# Design review: a minibinder for a Sistotremastrum DRBM domain-containing protein

The surface covered by the binder lay on a DRBM domain-containing protein from Sistotremastrum, where the target's N-terminus met a patch of strands and loops. It combined charged side chains with small residues that left the backbone accessible.

Target sequence: MDRLKTAIKEYTFSTSRNYLDQVNELAQQKQIDLTWGESRNGPNHDVVWQAWPIVAGKAYPDYNRAGKNIQEAKRNSAQEMISIQGTETK

Starting binder, a helical design of 92 residues: SNLLKKLLKKKQKEQKEEAEEIGEDLMMEARKFLNKLPYGAKQILRKQITEELSKFYQEVEKQVEQEKVDLEKEKKELEKKINELIEKSKAQ

In silico complex, binder last:
Amino acid sequence: MDRLKTAIKEYTFSTSRNYLDQVNELAQQKQIDLTWGESRNGPNHDVVWQAWPIVAGKAYPDYNRAGKNIQEAKRNSAQEMISIQGTETK
Amino acid sequence: SNLLKKLLKKKQKEQKEEAEEIGEDLMMEARKFLNKLPYGAKQILRKQITEELSKFYQEVEKQVEQEKVDLEKEKKELEKKINELIEKSKAQ
Repeated sequence: MDRLKTAIKEYTFSTSRNYLDQVNELAQQKQIDLTWGESRNGPNHDVVWQAWPIVAGKAYPDYNRAGKNIQEAKRNSAQEMISIQGTETK
Repeated sequence: SNLLKKLLKKKQKEQKEEAEEIGEDLMMEARKFLNKLPYGAKQILRKQITEELSKFYQEVEKQVEQEKVDLEKEKKELEKKINELIEKSKAQ
């Protein structure tokens, strides 16, 4: 996780592109094994999706975030990873 | 006492972080070979490797917890011996 956190901290994210895609691309560029855990909870009419990062087989539930669908949950999880690293650099 | 607890927590955190780094490094090396495989074979082998890494992380966590349990046992044995010495002193 530390290598991914460092990469995120040093990376300039584009506001015109999906942040989830950028995190996945960054992991690929750095040869970091990043995948996403997924969970579907609740009844069919009130489904809540959850997602969290998995790095080299280690799950990091601190970044577990919910969404109305799995892509939104992953985006929220990726956004939490970015915001915690303090990617603001001037 | 507070100092000992802080040192133990720091040591435990460092051991877990070292294990994570080892796992990430091993996967990074393995990906050099995985990237040469057809997609199906790559995914099967990647899953097998991550399952073994998961077992490794769990074993490290067990070892860290066992070290804590052992130290607590030694502390209790020492407290018992000290109390025995104090009681002997009172009887004299």

On the target, the patch included the loop residues Ala56, Gly57, Lys58 and Tyr60, along with Asp33, Thr35 and the N-terminal Met1, Asp2 and Arg3. The starting binder could not be placed reliably on the target. All structures and binding effects described here were computed estimates, which only experiments could confirm.

## Round 1: Arg31→Ala

After Arg31→Ala, the binder was predicted to bind more loosely than the starting design. The mutation cut a long, positive side chain in helix 1 down to a methyl group. Neither version had a dependable position on the target, so the loss could not be traced to a contact.

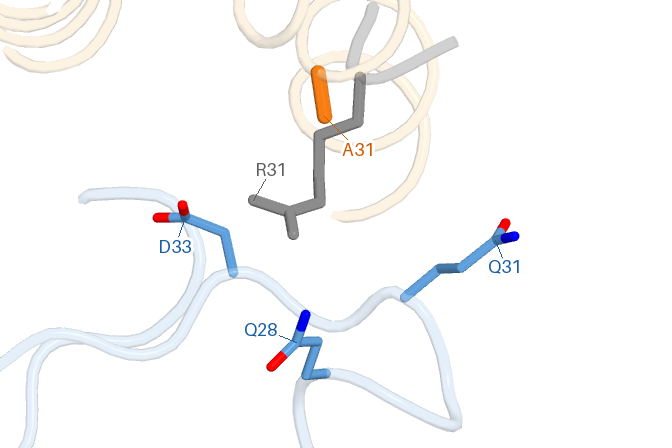
Arg31→Ala is shown with the old side chain in gray, the new one in orange and target residues Gln28, Gln31 and Asp33 in blue. The close-ups each come from a single predicted structure, whose polar contacts are dashed; the text counts only contacts that most of the models share.

## Round 2: Gly23→Phe/Arg46→Tyr

Gly23→Phe/Arg46→Tyr was evaluated for its effect on binding, and the prediction was unfavorable. Aromatic rings replaced a glycine in helix 1 and a positive charge in helix 2. The extra surface available for packing produced no settled binding mode, and the pair was dropped.

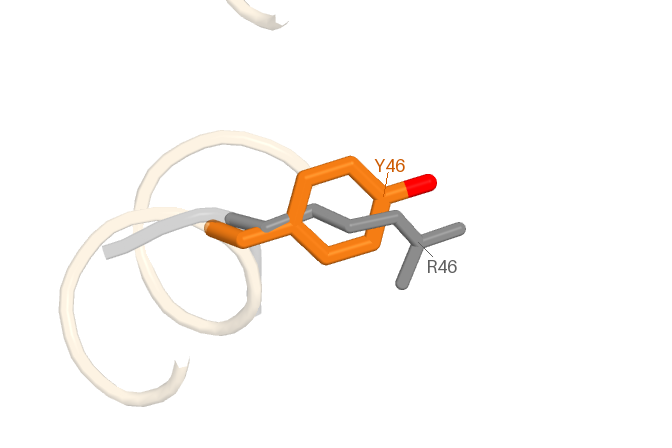
Arg46→Tyr is shown with the old binder laid onto the new pose and no target residue near enough to draw.

## Round 3: Met27→His

With Met27→His in place, predicted binding was weaker than for the starting design. A flexible, nonpolar side chain in helix 1 became a stiffer, polar ring. Hydrophobic character may have mattered there, although the docking was too uncertain to show it.

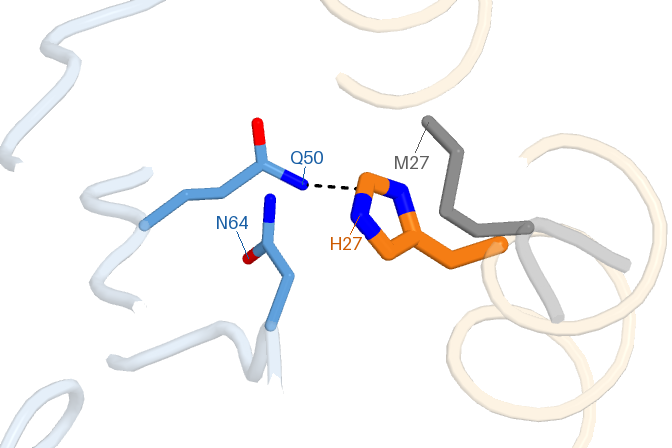
Met27→His appears with target Gln50 and Asn64, the old binder laid onto the new pose.

## Round 4: Glu14→Lys

The binder carrying Glu14→Lys roughly matched the starting design in predicted binding. The new lysine in helix 1 made no lasting contact with the target, which may explain why reversing the charge mattered so little. It was not kept.

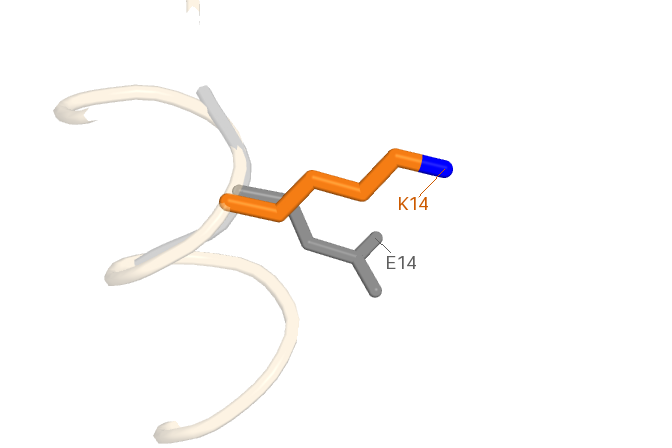
Glu14→Lys is shown with no target residue in drawing range.

## Round 5: Met27→Leu/Arg31→Tyr

The expected effect of Met27→Leu/Arg31→Tyr on affinity was detrimental. In helix 1, position 27 stayed hydrophobic but became branched, while position 31 traded its charge for an aromatic ring. No reliable complex emerged, and neither mutation could be blamed alone.

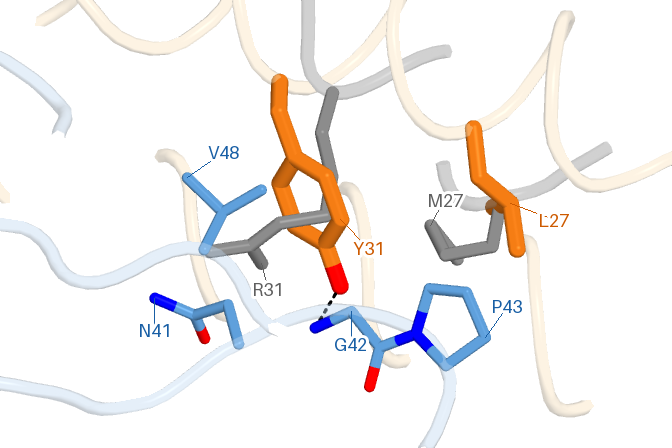
Met27→Leu/Arg31→Tyr appears with target Asn41, Gly42, Pro43 and Val48, the old binder laid onto the new pose.

## Round 6: Glu20→Leu/Asp25→Tyr/Met28→Gln/Arg31→Glu

After Glu20→Leu/Asp25→Tyr/Met28→Gln/Arg31→Glu, the binder was expected to bind more loosely than the starting design. Helix 1 became more hydrophobic at positions 20 and 25, more polar at 28 and acidic at 31. Its placement remained uncertain, leaving no contacts to explain the decline.

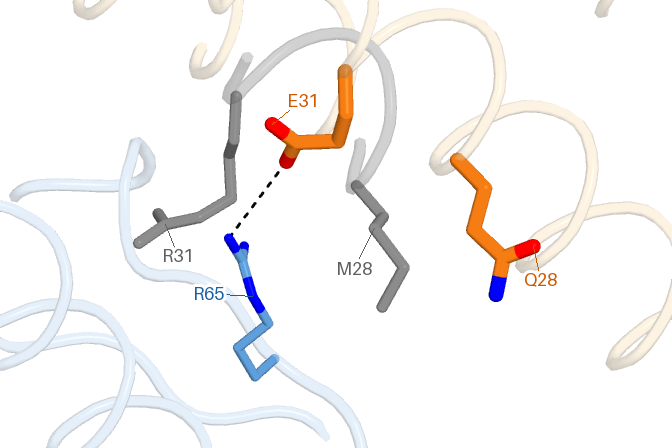
Met28→Gln/Arg31→Glu appears with target Arg65, the old binder laid onto the new pose.

## Round 7: Arg31→Gln/Tyr57→Leu

Arg31→Gln/Tyr57→Leu was assessed, and its computed effect on binding was unfavorable. Helix 1 lost a positive charge, and helix 2 lost an aromatic ring with its hydrogen-bonding hydroxyl. Without a trustworthy docking the cause stayed open, and the starting sequence remained the best design so far.

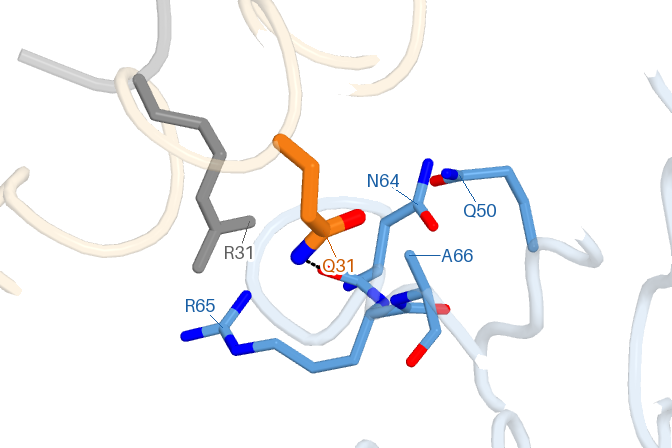
Arg31→Gln appears with target Gln50, Asn64, Arg65 and Ala66, the old binder laid onto the new pose.

## Round 8: Glu20→Gly/Glu61→Met

With Glu20→Gly/Glu61→Met in place, modelled binding was weaker than for the starting design. Helices 1 and 2 each lost an acidic side chain, and glycine may also have loosened helix 1. Neither explanation could be checked, because the binder still had no well-defined position.

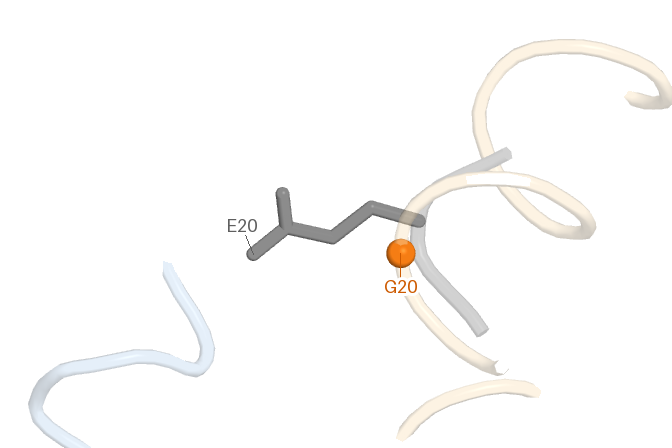
Glu20→Gly is shown with the old binder laid onto the new pose and no target residue close enough to include.

## Round 9: Asp25→Ser/Ser54→Gln

The binder carrying Asp25→Ser/Ser54→Gln was predicted to bind about as well as the starting design. Both sites stayed polar, with a charge removed from helix 1 and a side chain lengthened in helix 2. The binding mode remained unresolved, and the pair was not carried forward.

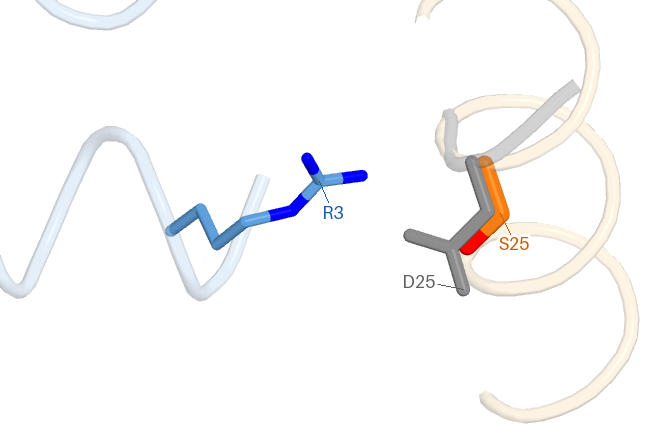
Asp25→Ser appears with target Arg3.

## Round 10: Arg31→Met/Thr50→Gln/Ser54→Arg/Leu78→Ile

The predicted effect of Arg31→Met/Thr50→Gln/Ser54→Arg/Leu78→Ile on affinity was beneficial, and this became the best design so far. The binder now took up a defined position. In helix 2, Gln50 hydrogen-bonded to target Asp33, plausibly helped by reaching farther than threonine, and Arg54 grazed target Gly57. Met31 in helix 1 and Ile78 in helix 3 had no persistent target contact. Since all four arrived together, none could take the credit.

Unchanged binder residues also had identifiable partners in this complex. Glu20 and Tyr57 met the target loop around Lys58, Met27 rested against target Asp33 and Ala56, and Arg46 formed a salt bridge with the same aspartate.

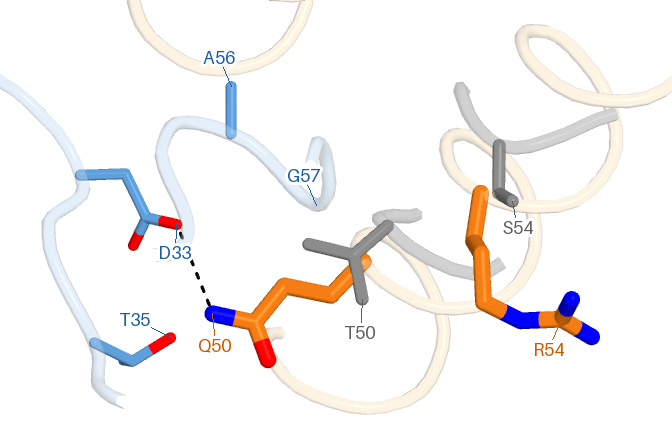
Thr50→Gln/Ser54→Arg appears with target Asp33, Thr35, Ala56 and Gly57.

## Round 11: Glu20→Trp/Gly23→Phe/Met28→Gln/Tyr57→Ile

After Glu20→Trp/Gly23→Phe/Met28→Gln/Tyr57→Ile, the binder was predicted to bind far more loosely than the round 10 design, and its defined placement was lost. Glu20 had lain against target Lys58 and Tyr60, hydrogen-bonding to the latter. Tyr57 had covered target Gly57 and Lys58 and hydrogen-bonded to the backbone of Ala56, which an isoleucine side chain cannot do. Met28 had leaned on target Arg3, while Gly23 had just reached target Ala56, perhaps leaving no room for a ring. Any of these changes could have contributed.

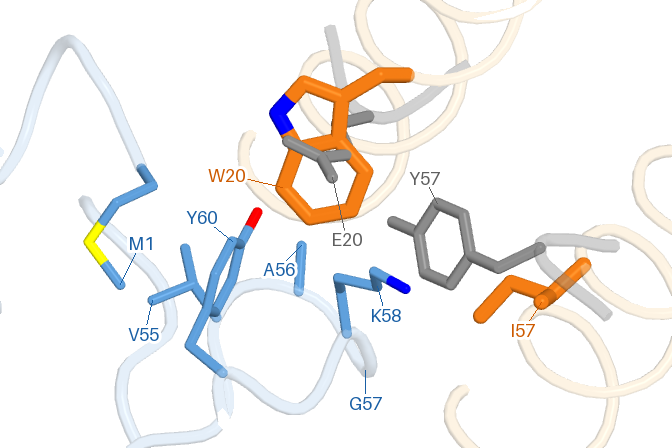
Glu20→Trp/Tyr57→Ile is laid onto the earlier design's pose, with target Met1, Val55, Ala56, Gly57, Lys58 and Tyr60.

## Round 12: Glu20→Lys/Asp25→Glu/Met27→Tyr/Tyr57→Gln

Glu20→Lys/Asp25→Glu/Met27→Tyr/Tyr57→Gln was evaluated, and the binding prediction was strongly unfavorable. The variant could not be docked reliably. In the earlier arrangement, Lys20 would have brought a like charge toward target Lys58, and Gln57 would have lacked the ring that covered the target loop. Tyrosine may also have been too bulky where Met27 fitted against target Asp33 and Ala56. Asp25, which had only brushed target Arg3, kept its charge as glutamate. The set was discarded without its effects being separated.

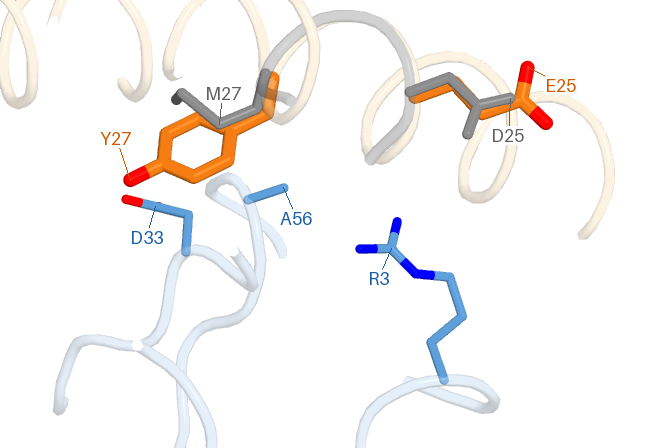
Asp25→Glu/Met27→Tyr is laid onto the earlier design's pose, with target Arg3, Asp33 and Ala56.

## Round 13: Glu18→Gln/Arg46→His

With Glu18→Gln/Arg46→His in place, predicted binding was stronger than for the round 10 design, and both mutations were kept. In helix 2, the salt bridge from Arg46 to target Asp33 gave way to a histidine that both hydrogen-bonded to the aspartate and packed against it. Binder Gln50 also gained a hydrogen bond to target Thr35, suggesting that the compact ring let the helix sit more favorably. Position 18 in helix 1 had no stable target contact before or after, but removing its charge could still have contributed.

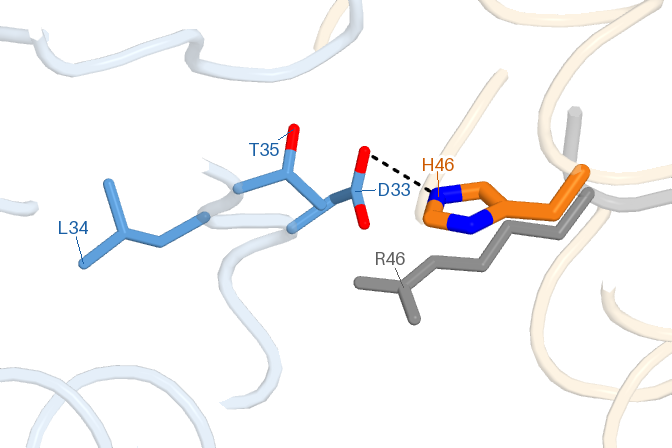
Arg46→His appears with target Asp33, Leu34 and Thr35.

## Round 14: Phe56→Tyr

The binder carrying Phe56→Tyr fell far short of the round 13 design in predicted binding and no longer docked convincingly. Phe56 in helix 2 had made no consistent target contact, so the interface did not explain the loss. The added hydroxyl may have disturbed packing between the binder's own helices.

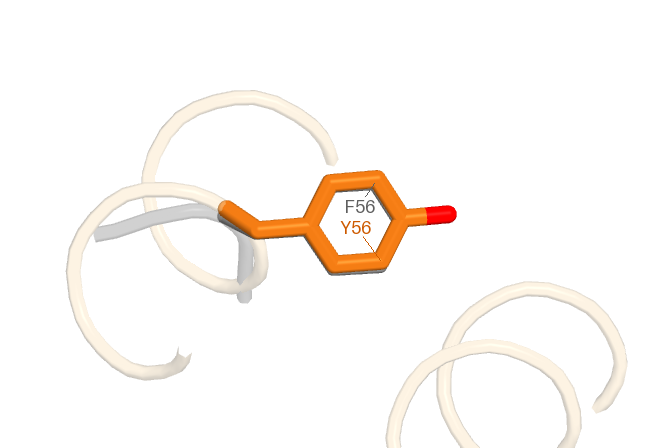
Phe56→Tyr is laid onto the earlier design's pose, with no target residue near enough to draw.

## Round 15: Gln50→Pro/Arg54→Glu

The expected effect of Gln50→Pro/Arg54→Glu on affinity was severely detrimental, and the binding mode became uncertain. Gln50 had hydrogen-bonded to target Thr35 and rested on Gly57. Proline could not supply that bond and, lacking a backbone NH, probably distorted helix 2. Arg54 had only skimmed target Gly57, although a cost from reversing its charge could not be excluded.

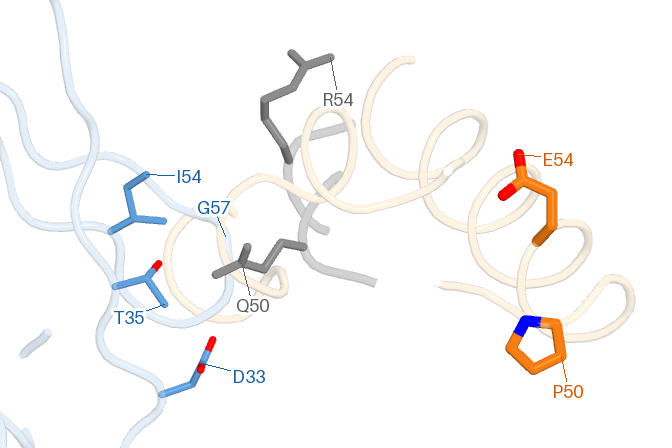
Gln50→Pro/Arg54→Glu is laid onto the earlier design's pose, with target Asp33, Thr35, Ile54 and Gly57.

## Round 16: Leu7→Glu

After Leu7→Glu, the binder was predicted to bind far more tightly than the round 13 design, making it the best design so far. Neither side chain held a contact with the target, so the gain had no direct explanation at the interface. Position 7 lay in a lysine-rich stretch of helix 1, where glutamate might have stabilized the helix by pairing with nearby positive charges.

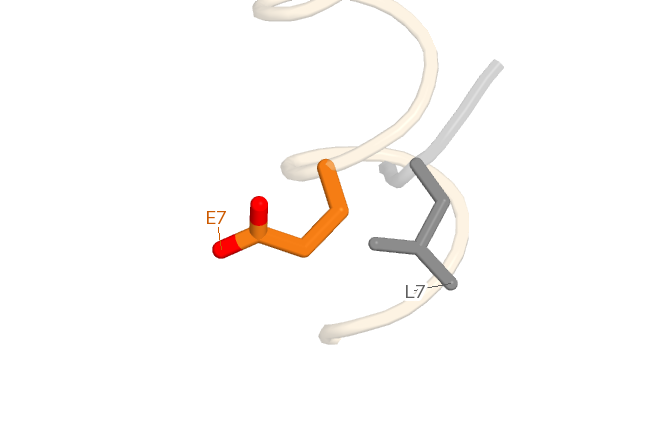
Leu7→Glu is shown with no target residue in drawing range.

## Round 17: Leu53→Glu

Leu53→Glu was assessed against the round 16 design, and its computed effect on binding was strongly unfavorable. Leu53 in helix 2 had packed against target Ala56, whose methyl group offered nothing to offset a charge. The cost of burying a carboxylate there probably explained why the variant lost its clear placement. Leucine was retained.

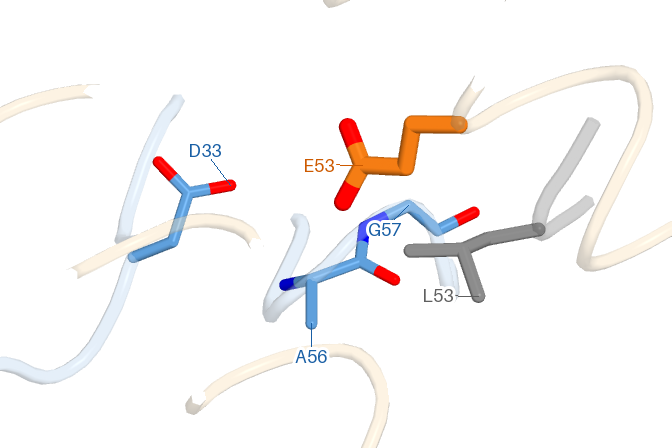
Leu53→Glu is laid onto the earlier design's pose, with target Asp33, Ala56 and Gly57.

## Round 18: Glu79→Val

With Glu79→Val in place, modelled binding was about the same as for the best design so far. This helix 3 position had no sustained target contact with either side chain, consistent with its tolerance of a switch from acidic to nonpolar. The mutation was not adopted.

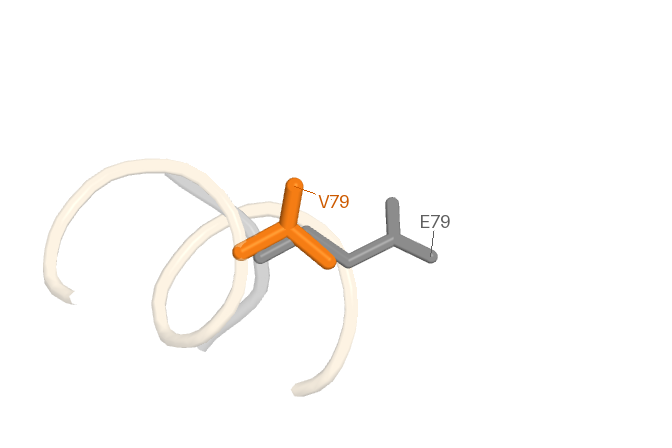
Glu79→Val is shown with no target residue close enough to include.

## Round 19: Glu17→Gln/Glu20→Ile/Asp25→Met/Arg54→Lys

The predicted effect of Glu17→Gln/Glu20→Ile/Asp25→Met/Arg54→Lys on affinity was severely detrimental, and no dependable complex remained. Gln17 removed a like charge near target Asp2, and Lys54 kept the positive charge beside target Gly57. However, Ile20 could not reproduce the hydrogen bond from Glu20 to target Tyr60, nor Met25 the salt bridge that Asp25 by then made with target Arg3. These losses plausibly outweighed any relief of repulsion.

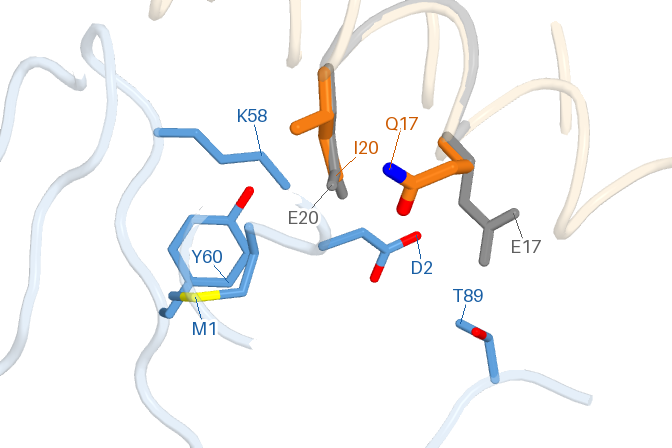
Glu17→Gln/Glu20→Ile is laid onto the earlier design's pose, with target Met1, Asp2, Lys58, Tyr60 and Thr89.

## The resulting design and the target's preferences

The best design overall came from round 16 and carried Leu7→Glu/Glu18→Gln/Arg31→Met/Arg46→His/Thr50→Gln/Ser54→Arg/Leu78→Ile. It was predicted to bind far better than the starting design, through a confidently modelled interface.

Final sequence: SNLLKKELKKKQKEQKEQAEEIGEDLMMEAMKFLNKLPYGAKQILHKQIQEELRKFYQEVEKQVEQEKVDLEKEKKEIEKKINELIEKSKAQ

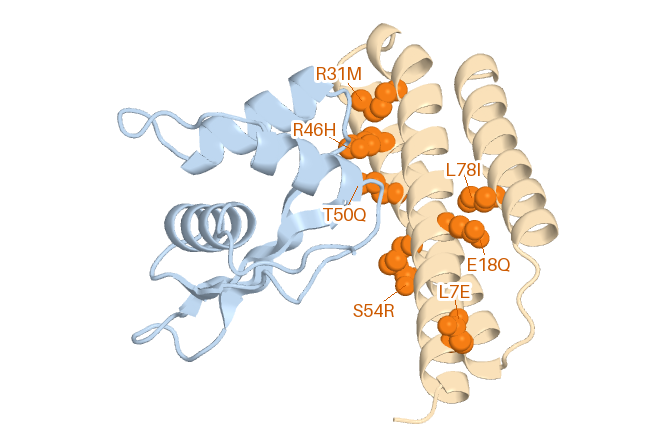
The whole final complex is shown with the target in pale blue, the binder in pale orange and the side chains that differ from the start as orange spheres.

The predictions favored a binder that laid helices 1 and 2 over the target's Ala56 loop, with nonpolar surface at the center. Binder Met27, Leu53 and Tyr57 all packed against target Ala56, and the tyrosine also hydrogen-bonded to its backbone and covered Gly57 and Lys58.

Around that center, the models favored acidic binder residues. Glu20 hydrogen-bonded to target Tyr60, Glu61 paired with target Lys58, and Glu24 and Asp25 formed salt bridges with target Arg3. Glu24, which was never varied, also bonded to the backbone of target Met1 and lay against Val55 and Ala56. Target Asp33 and Thr35 were suited by hydrogen-bonding side chains, binder His46 and Gln50 respectively. Away from the interface, single mutations supported glutamate over leucine at binder position 7 and phenylalanine over tyrosine at 56.

The predictions argued against a negative charge at binder position 53. On the less direct evidence of combined mutations, they also disfavored proline at 50, bulky rings at 23 or 27, and the loss of Glu20 or Tyr57. Binder Glu17 remained close to the like-charged target Asp2 and was never changed alone, so the value of neutralizing it stayed unknown. Overall, the favored binder covered the target loop with hydrophobic and aromatic side chains and met the surrounding residues with matching charges and hydrogen bonds.